# Nanobody substitutions at the surface of a Micrococcales antitoxin protein

The target was the antitoxin Xre/MbcA/ParS-like toxin-binding domain-containing protein from Micrococcales.

Target sequence: MDSTTFVQVMQEIGTAGLSQTEVARAVGASPRTVQTWAAGSNQPRGVRAQRLLDVRLMVQKLGDIYTAEGIRIWLHSRNEHLGLTRPIDRLSQGDVDEVLREVESLHGGW

Starting nanobody (VHH), numbered sequentially along the chain: DVQLQESGGGLVQAGGSLRLSCAASGSISSLDLMGWWRQAPGKEREFVARIRRDGRTKLADSVKGRFTISIDSAENTLALQMNRLKPEDTAVYYCFALNVNRYWGQGTQVTVSS

This is the structural model for those sequences.
């Protein structure tokens, strides 16, 4: 996957309602580093690339249910299935897989 | 809080039609999605159909062309029109709604006899 493809990934995530700061927390990078991915002057590698693609998958699945504003509300609301923690905080702790699993549960194979 | 109440279930012969309704009450303006799931004896609960706030619908492959999902916004009532019913459609049908929380109805039995 090249840097142009990750620009498109970043655009999709942004359109879904996540800020670059929120993406940075989720993938374990600085906001400045994430800005370089969005600009196409650099690209994520390794675990950061995997986490970014997981975030895109998450927002695609949430977008089947919610608007961009709804996605933001969901991410910033205490979630009973995440022990009353906020999904955005769980993402920043590196729990991308657990949050994605909860999103898949909402989606329900639909 | 949102409360869901299903109605319209019953016994029908194969090839027949049935219309399920789900009345929604409470904080319904916050709902993003409503839909129907079903559970046959000895099987896992499975997706049937859903409708988003913007009116977009999705149906399970097994019911496409036979079932139609709609919402009457004036009555706050979700409907599932089921045509050309088959014995394999026999199940308890559950109304489902979603915002940041999930809501389920009690279920209504649909039995399709051969």
């Amino acid at each position: 996957m090249d840097s142009t493809t990750f620009v498109q990934v970043m655009q999709e995530i942004g359109t879904a309602g996540l800020s670059q700061t929120e993406v940075a927390r989720a993938v374990g990078a600085s906001p400045r580093t994430v800005q370089t991915w969005a600009a196409g002057s650099n690209q994520p590698r390794g675990v950061r690339a995997q986490r970014l693609l997981d975030v895109r998958l998450m927002v695609q699945k949430l977008g089947d249910i919610y608007t961009a504003e709804g996605i933001r509300i969901w991410l910033h609301s205490r979630n009973e299935h995440l022990g009353l923690t906020r999904p955005i905080d769980r993402l920043s702790q590196g729990d991308v897989d657990e949050v994605l699993r909860e999103v898949e549960s909402l989606h329900g194979g639909w | 809080d949102v409360q869901l109440q299903e109605s319209g279930g019953g016994l029908v012969q194969a090839g027949g039609s049935l219309r399920l309704s789900c009345a929604a009450s409470g904080s319904i303006s916050s709902l993003d999605l409503m839909g129907w799931w079903r559970q046959a004896p000895g099987k896992e609960r499975e997706f049937v159909a859903r409708i988003r706030r913007d009116g977009r619908t999705k149906l399970a492959d097994s019911v496409k062309g036979r079932f139609t999902i709609s919402i009457d916004s004036a009555e706050n009532t979700l409907a599932l029109q089921m045509n050309r019913l088959k014995p394999e459609d026999t199940a308890v049908y559950y109304c489902f709604a979603l915002n940041v929380n999930r809501y389920w109805g009690q279920g209504t039995q649909v039995t399709v006899s051969s």

All structures and outcomes here were predicted rather than measured, and real binding may differ.

## The CDR2 and CDR3 loops

Round 1 made the binder substitutions R52→N in CDR2 and R102→M in CDR3. Neither arginine had identifiable partners, because the starting design could not be placed reliably on the target. The pair was predicted to be damaging and was dropped. The variant's placement was also uncertain, so no contacts explained the decline.

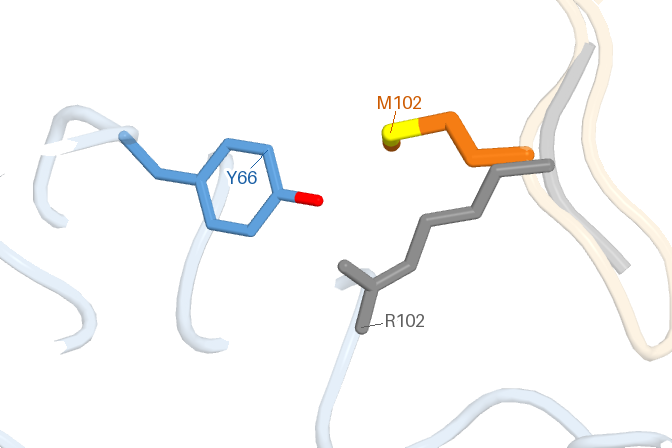
R102→M near target Y66, with the old binder laid onto the new pose (old side chain gray, new side chain orange, target residues blue). Throughout, dashed lines are the polar contacts of just the one model drawn; the text follows the consensus of the predictions, so the two can differ.

Round 2 introduced L98→I and V100→T into CDR3 of the starting design, where their contacts were likewise undefined. The modelled interface improved, and this variant became the baseline. Binder I98 packed against target I65, Y66, L106 and W110, while binder T100 rested on target S77. A branched hydrocarbon plausibly suited the nonpolar patch around I98, although neither substitution was tested alone.

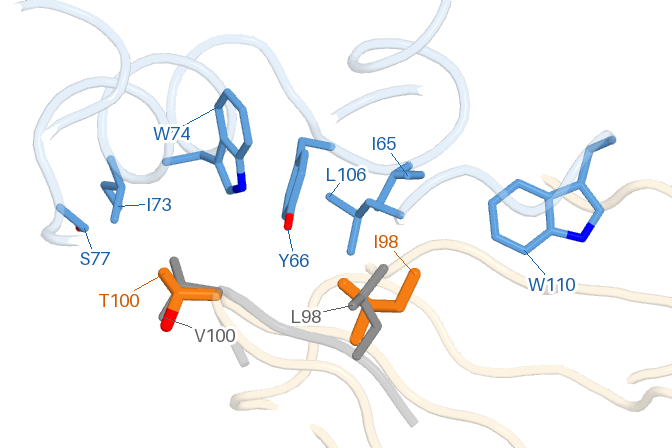
L98→I and V100→T with target I65, Y66, W74, S77, L106 and W110.

## Contacts around target I65, Y66 and W110

Round 3 tested D32→Y in CDR1, where the aspartate lay against target Y66. The modelled interface deteriorated sharply, and the baseline was kept. No dependable binding arrangement remained, suggesting that the site had too little room for a large aromatic ring.

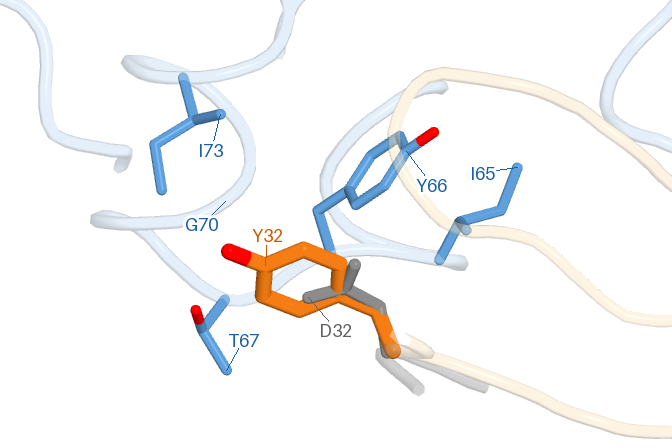
D32→Y beside target I65, Y66, T67, G70 and I73.

Round 4 combined R50→N, I98→P and R102→N. Binder R50 had only grazed target D64 and W110, whereas I98 occupied the nonpolar patch. Binder R102 had hydrogen-bonded to target H81 and S105, packed against H81 and L106, and formed a salt bridge with E102. Predicted to be highly damaging, the set was discarded. The binder lost its defined position, possibly because proline distorted CDR3 or the shorter asparagine at 102 could not reach the arginine's partners.

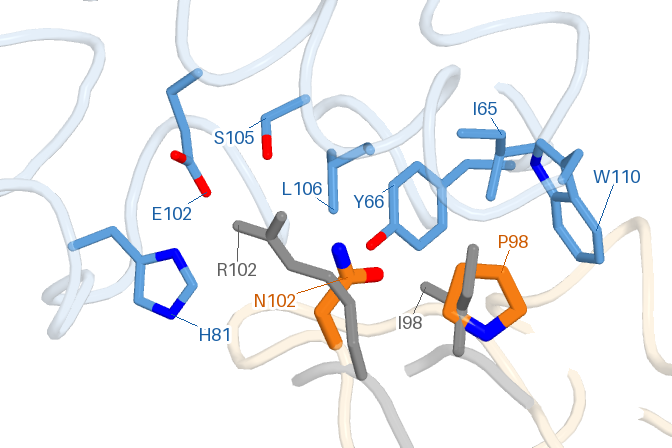
I98→P and R102→N with target I65, Y66, H81, E102, S105, L106 and W110.

In round 5, D32→Y was joined by R50→K and F96→L. Binder D32 had contacted target Y66, R50 had brushed target D64 and W110, and F96 had packed against that same tryptophan. A large deterioration of the modelled interface left the baseline in place. The new contacts could not be assigned. Tyrosine at 32 had been disruptive alone and may have masked any effect of the other substitutions.

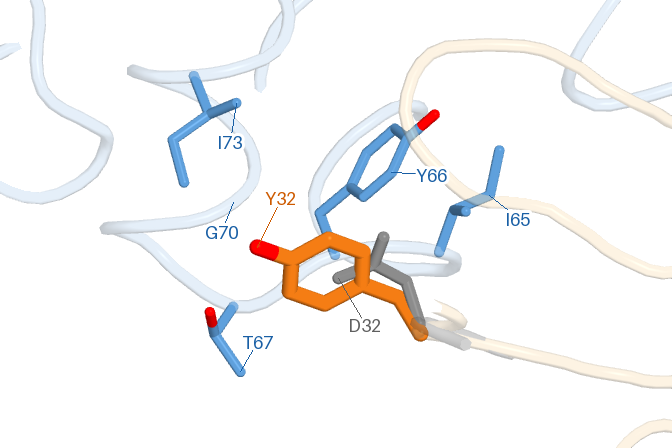
D32→Y with target I65, Y66, T67, G70 and I73.

Round 6 made the single substitution L33→V, shortening a CDR1 side chain that touched target I65 and W110. It was predicted to be tolerated, with no clear gain, and was not carried forward. Valine retained both partners, although binder framework residue W37 lost its packing against target W110. A slightly smaller aliphatic group was apparently sufficient here.

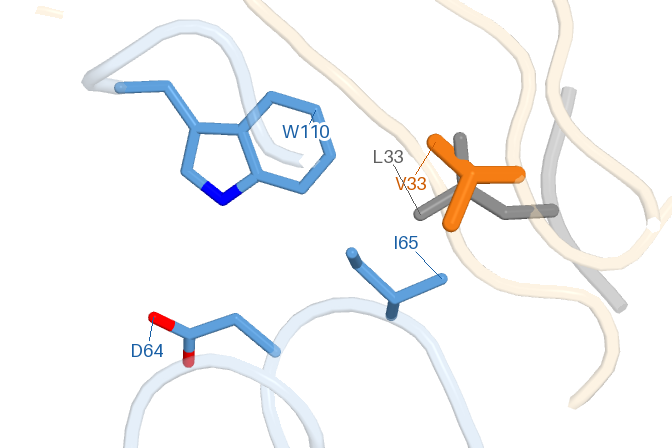
L33→V next to target D64, I65 and W110.

Round 7 brought together L33→A, I98→L and T100→P. Binder L33 and I98 had shared target I65 and W110, with I98 also reaching Y66 and L106, and binder T100 had met target S77. The modelled interface deteriorated greatly, so the baseline stood. The variant had no trustworthy placement. Lost nonpolar surface at 33, altered branching at 98 and a constrained backbone at 100 were all possible causes.

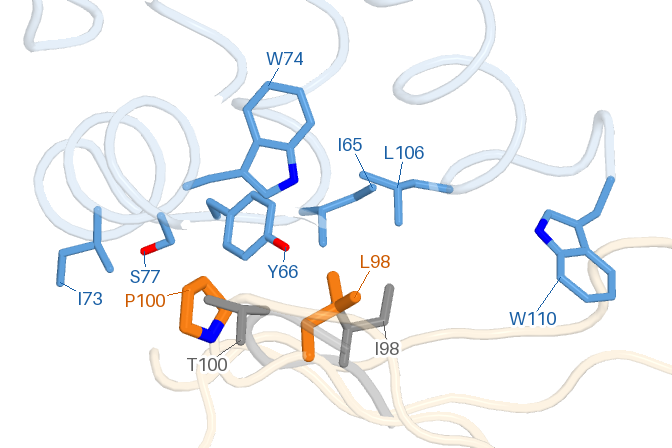
I98→L and T100→P among target I65, Y66, W74, S77, L106 and W110.

## The target helix at S105 and L106

Round 8 comprised L33→W, R50→P and R102→K. Binder L33 had packed against target I65 and W110, R50 had skimmed target D64 and W110, and R102 had engaged target H81, E102, S105 and L106. The combination was predicted to be severely damaging and was set aside. It gave no reliable complex. Tryptophan may have crowded the interface, or proline disturbed the strand at the start of CDR2, but the individual effects were unresolved.

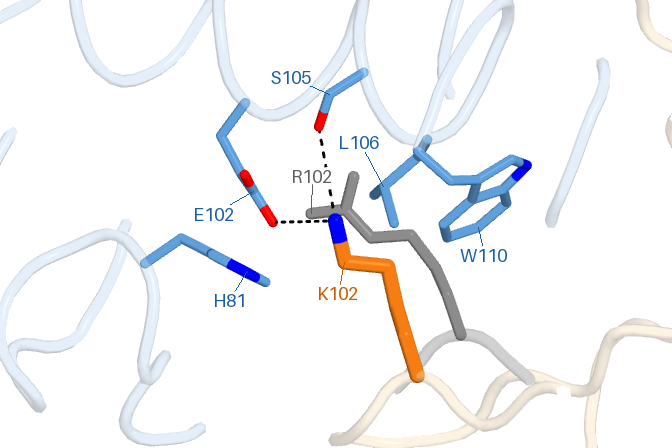
R102→K with target H81, E102, S105, L106 and W110.

Round 9 tested R102→G alone, removing the binder side chain that spanned target H81 and the helix bearing E102, S105 and L106. The modelled interface deteriorated steeply, and the baseline was retained. The binder could no longer be positioned with confidence, probably because glycine gave up the side-chain contacts and made CDR3 more flexible.

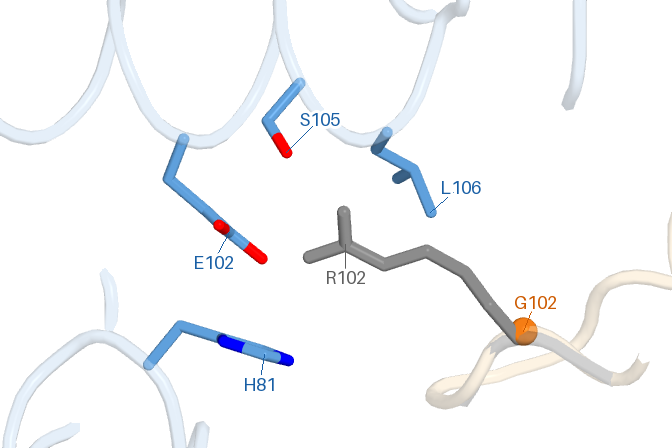
R102→G, with the variant laid onto the earlier design's pose, near target H81, E102, S105 and L106.

Round 10 replaced the same arginine, with its hydrogen bonds, packing and salt bridge, through R102→K alone. This was predicted to be advantageous and entered the baseline. Lysine hydrogen-bonded to the backbone of target S105 and L106 and packed against L106. Elsewhere, binder K58 gained contact with target W110 as binder W37 lost it.

The salt bridge to target E102 thus appeared dispensable, and lysine's compact ammonium group may have better suited the backbone carbonyls at the end of the helix. By inference, the damage in round 8 involved the accompanying substitutions.

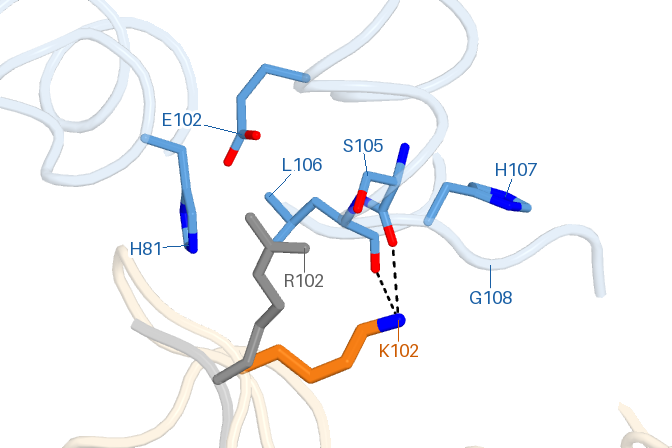
R102→K beside target H81, E102, S105, L106, H107 and G108.

## CDR1 and CDR3 at target Y66 and the S77–H81 loop

Round 11 combined L33→F, F96→P and T100→V. Binder L33 had contacted target I65 and W110, and F96 had also leaned on W110. In this baseline, binder T100 made only glancing contact with target Y66, W74, S77, N79 and L106. The set was predicted to be strongly damaging and was not kept. Its contacts were uncertain, but a rigid ring at 33 or a proline in the strand entering CDR3 could have upset the fit.

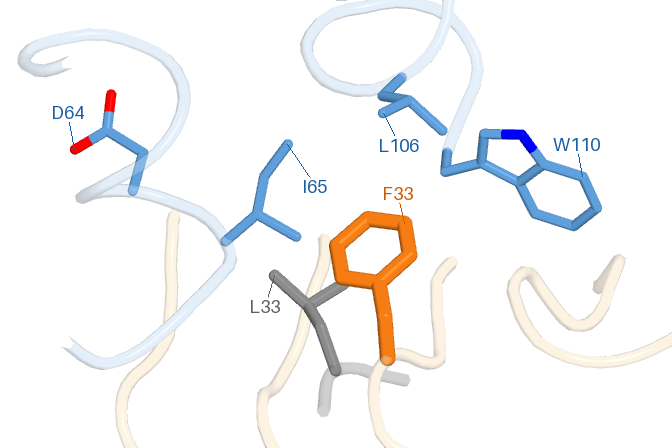
L33→F near target D64, I65, L106 and W110.

Round 12 introduced D32→P, N99→D and T100→V. Binder D32 had packed against target Y66, N99 had made a backbone hydrogen bond to it, and T100 had sat loosely nearby. The modelled interface was about as good as before, and the baseline stayed. Binder P32 and D99 preserved the contacts with target Y66, and V100 added a backbone hydrogen bond to target W74.

Losses elsewhere may have offset that gain. Binder R50 lost a salt bridge to target D64, R52 a hydrogen bond to the backbone of target Y66, and F96 its packing against target W110.

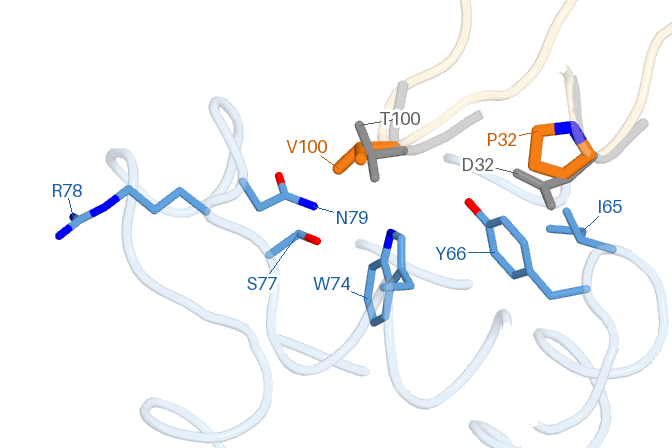
T100→V and D32→P with target I65, Y66, W74, S77, R78 and N79.

Round 13 paired D32→P and T100→V with F96→Y. Binder D32 and F96 had rested on target Y66 and W110, respectively, while T100 had only light contacts. The modelled interface improved greatly, and all three substitutions passed into the baseline.

Binder P32 stayed against target Y66, and V100 made the backbone hydrogen bond to target W74 while packing against S77 and N79. Binder Y96 had no persistent partner. Binder N101 gained a hydrogen bond to target N79, and the framework engaged target G109 through packing by W37 and a hydrogen bond from R45 to the glycine's backbone. In exchange, binder L33 and F47 lost contact with target W110, and R50 lost its salt bridge to target D64.

These shifts suggested that the binder had settled differently on the target. The variant differed from that of round 12 both in carrying Y96 and in retaining N99, so the gain could not be credited to tyrosine alone.

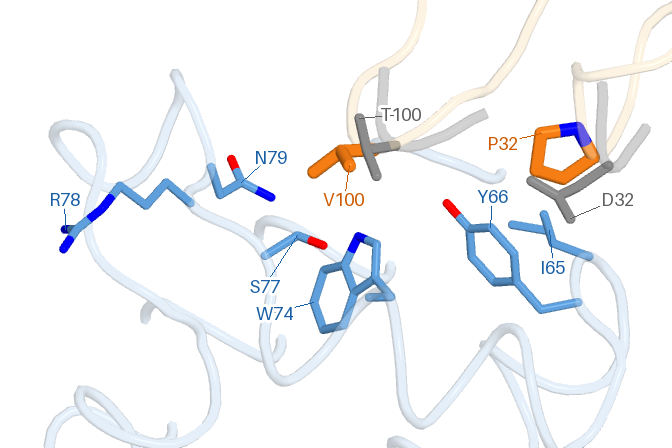
T100→V and D32→P beside target I65, Y66, W74, S77, R78 and N79.

Round 14 made P32→W, R52→V and V100→N. Binder P32 had touched target Y66, R52 had hydrogen-bonded to the backbone of target G63, and V100 had engaged target W74, S77 and N79. The predicted effect was very damaging, and the baseline was unchanged. No credible arrangement emerged. Bulk at 32 may have interfered, as suspected for tyrosine, though losing the arginine's reach or valine's branched shape could also have contributed.

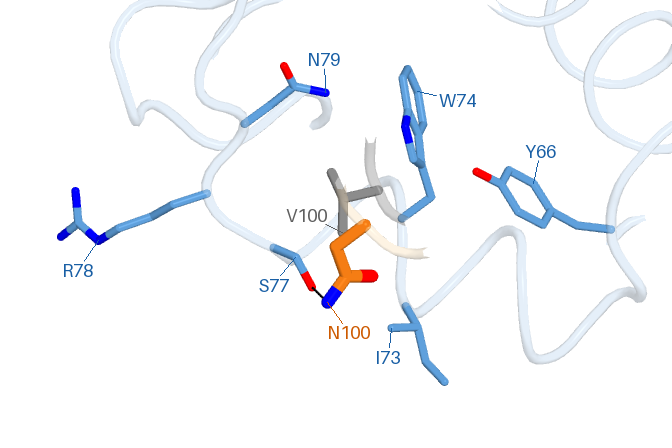
V100→N among target Y66, I73, W74, S77, R78 and N79.

Round 15 tested P32→I, R50→L and N101→L. Binder P32 had lain against target Y66, and R50 had scarcely reached target D64. Binder N101 had hydrogen-bonded to target N79, E102 and the backbone of E80. The modelled interface deteriorated markedly, and the variant was dropped. Its placement was unreliable. Leucine could not reproduce the asparagine's side-chain hydrogen bonds, a plausible cause that this combination did not isolate.

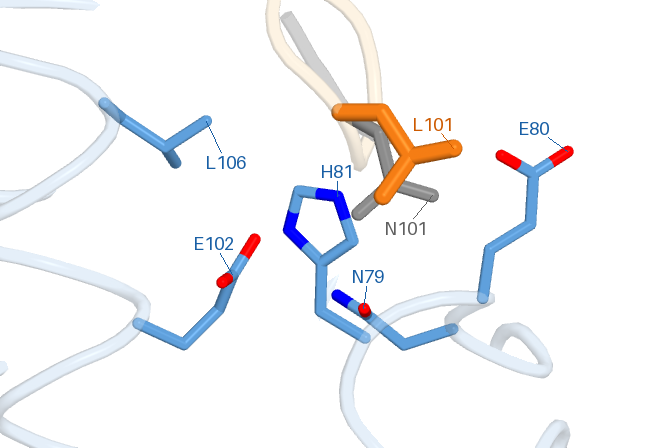
N101→L, with the variant laid onto the earlier design's pose, near target N79, E80, H81, E102 and L106.

Round 16 altered CDR3 with I98→L, V100→P and N101→S. Binder I98 had packed against target I65 and L106, V100 had met target W74, S77 and N79, and N101 had bonded to target N79, E80 and E102. These substitutions were predicted to be highly damaging and were not adopted. No new contacts could be established. Proline lacks a backbone NH and may have disrupted the bond to target W74, while serine may have been too short to replace asparagine.

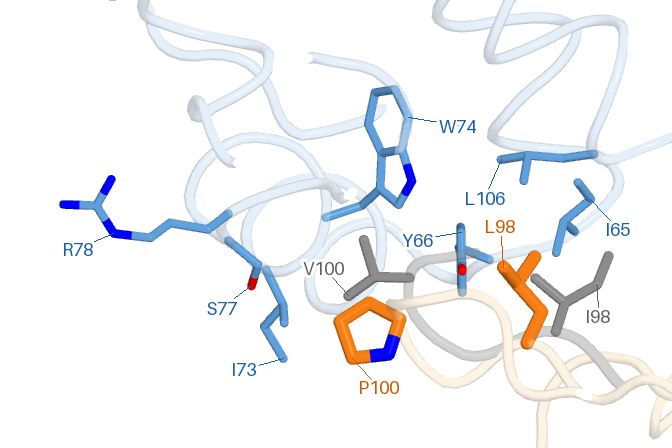
V100→P and I98→L with target I65, Y66, W74, S77 and L106.

## The interface as a whole

The best design came from round 13, and its confidently modelled interface was far better than that of the start. It carried D32→P, F96→Y, L98→I and R102→K, with position 100 restored to valine.

Final sequence: DVQLQESGGGLVQAGGSLRLSCAASGSISSLPLMGWWRQAPGKEREFVARIRRDGRTKLADSVKGRFTISIDSAENTLALQMNRLKPEDTAVYYCYAINVNKYWGQGTQVTVSS

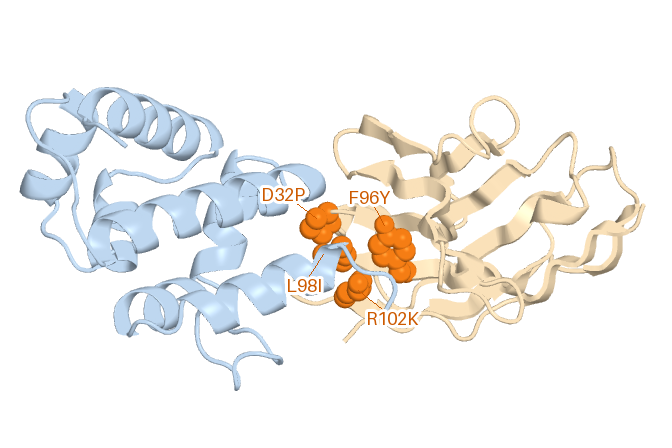
The whole final complex, with the target pale blue, the binder pale orange and the side chains that differ from the start as orange spheres.

The predictions favored an interface carried by binder CDR3. Nonpolar I98 covered target I65 and L106, and positions 99 and 100 made backbone hydrogen bonds to target Y66 and W74, with a small branched side chain at 100. Polar N101 bonded to target N79, E80 and E102. At binder position 102, single substitutions favored a long, positively charged side chain at the end of the target helix, with lysine ahead of arginine and glycine far behind.

Around this core, the predictions favored a compact residue at binder position 32 against target Y66, and leucine or valine at 33 against target I65. Binder R52 reached the backbone of target G63, while framework W37, R45 and W104 met the target's G108–W110 tail. Every baseline kept an aromatic residue at 96, although the final contacts did not explain why.

The clearest things to avoid were a large aromatic residue at binder position 32 and removal of the side chain at 102. Proline at 50, 96, 98 or 100, aromatic residues at 33 and replacement of N101 were also disfavored, but were tested only alongside other substitutions.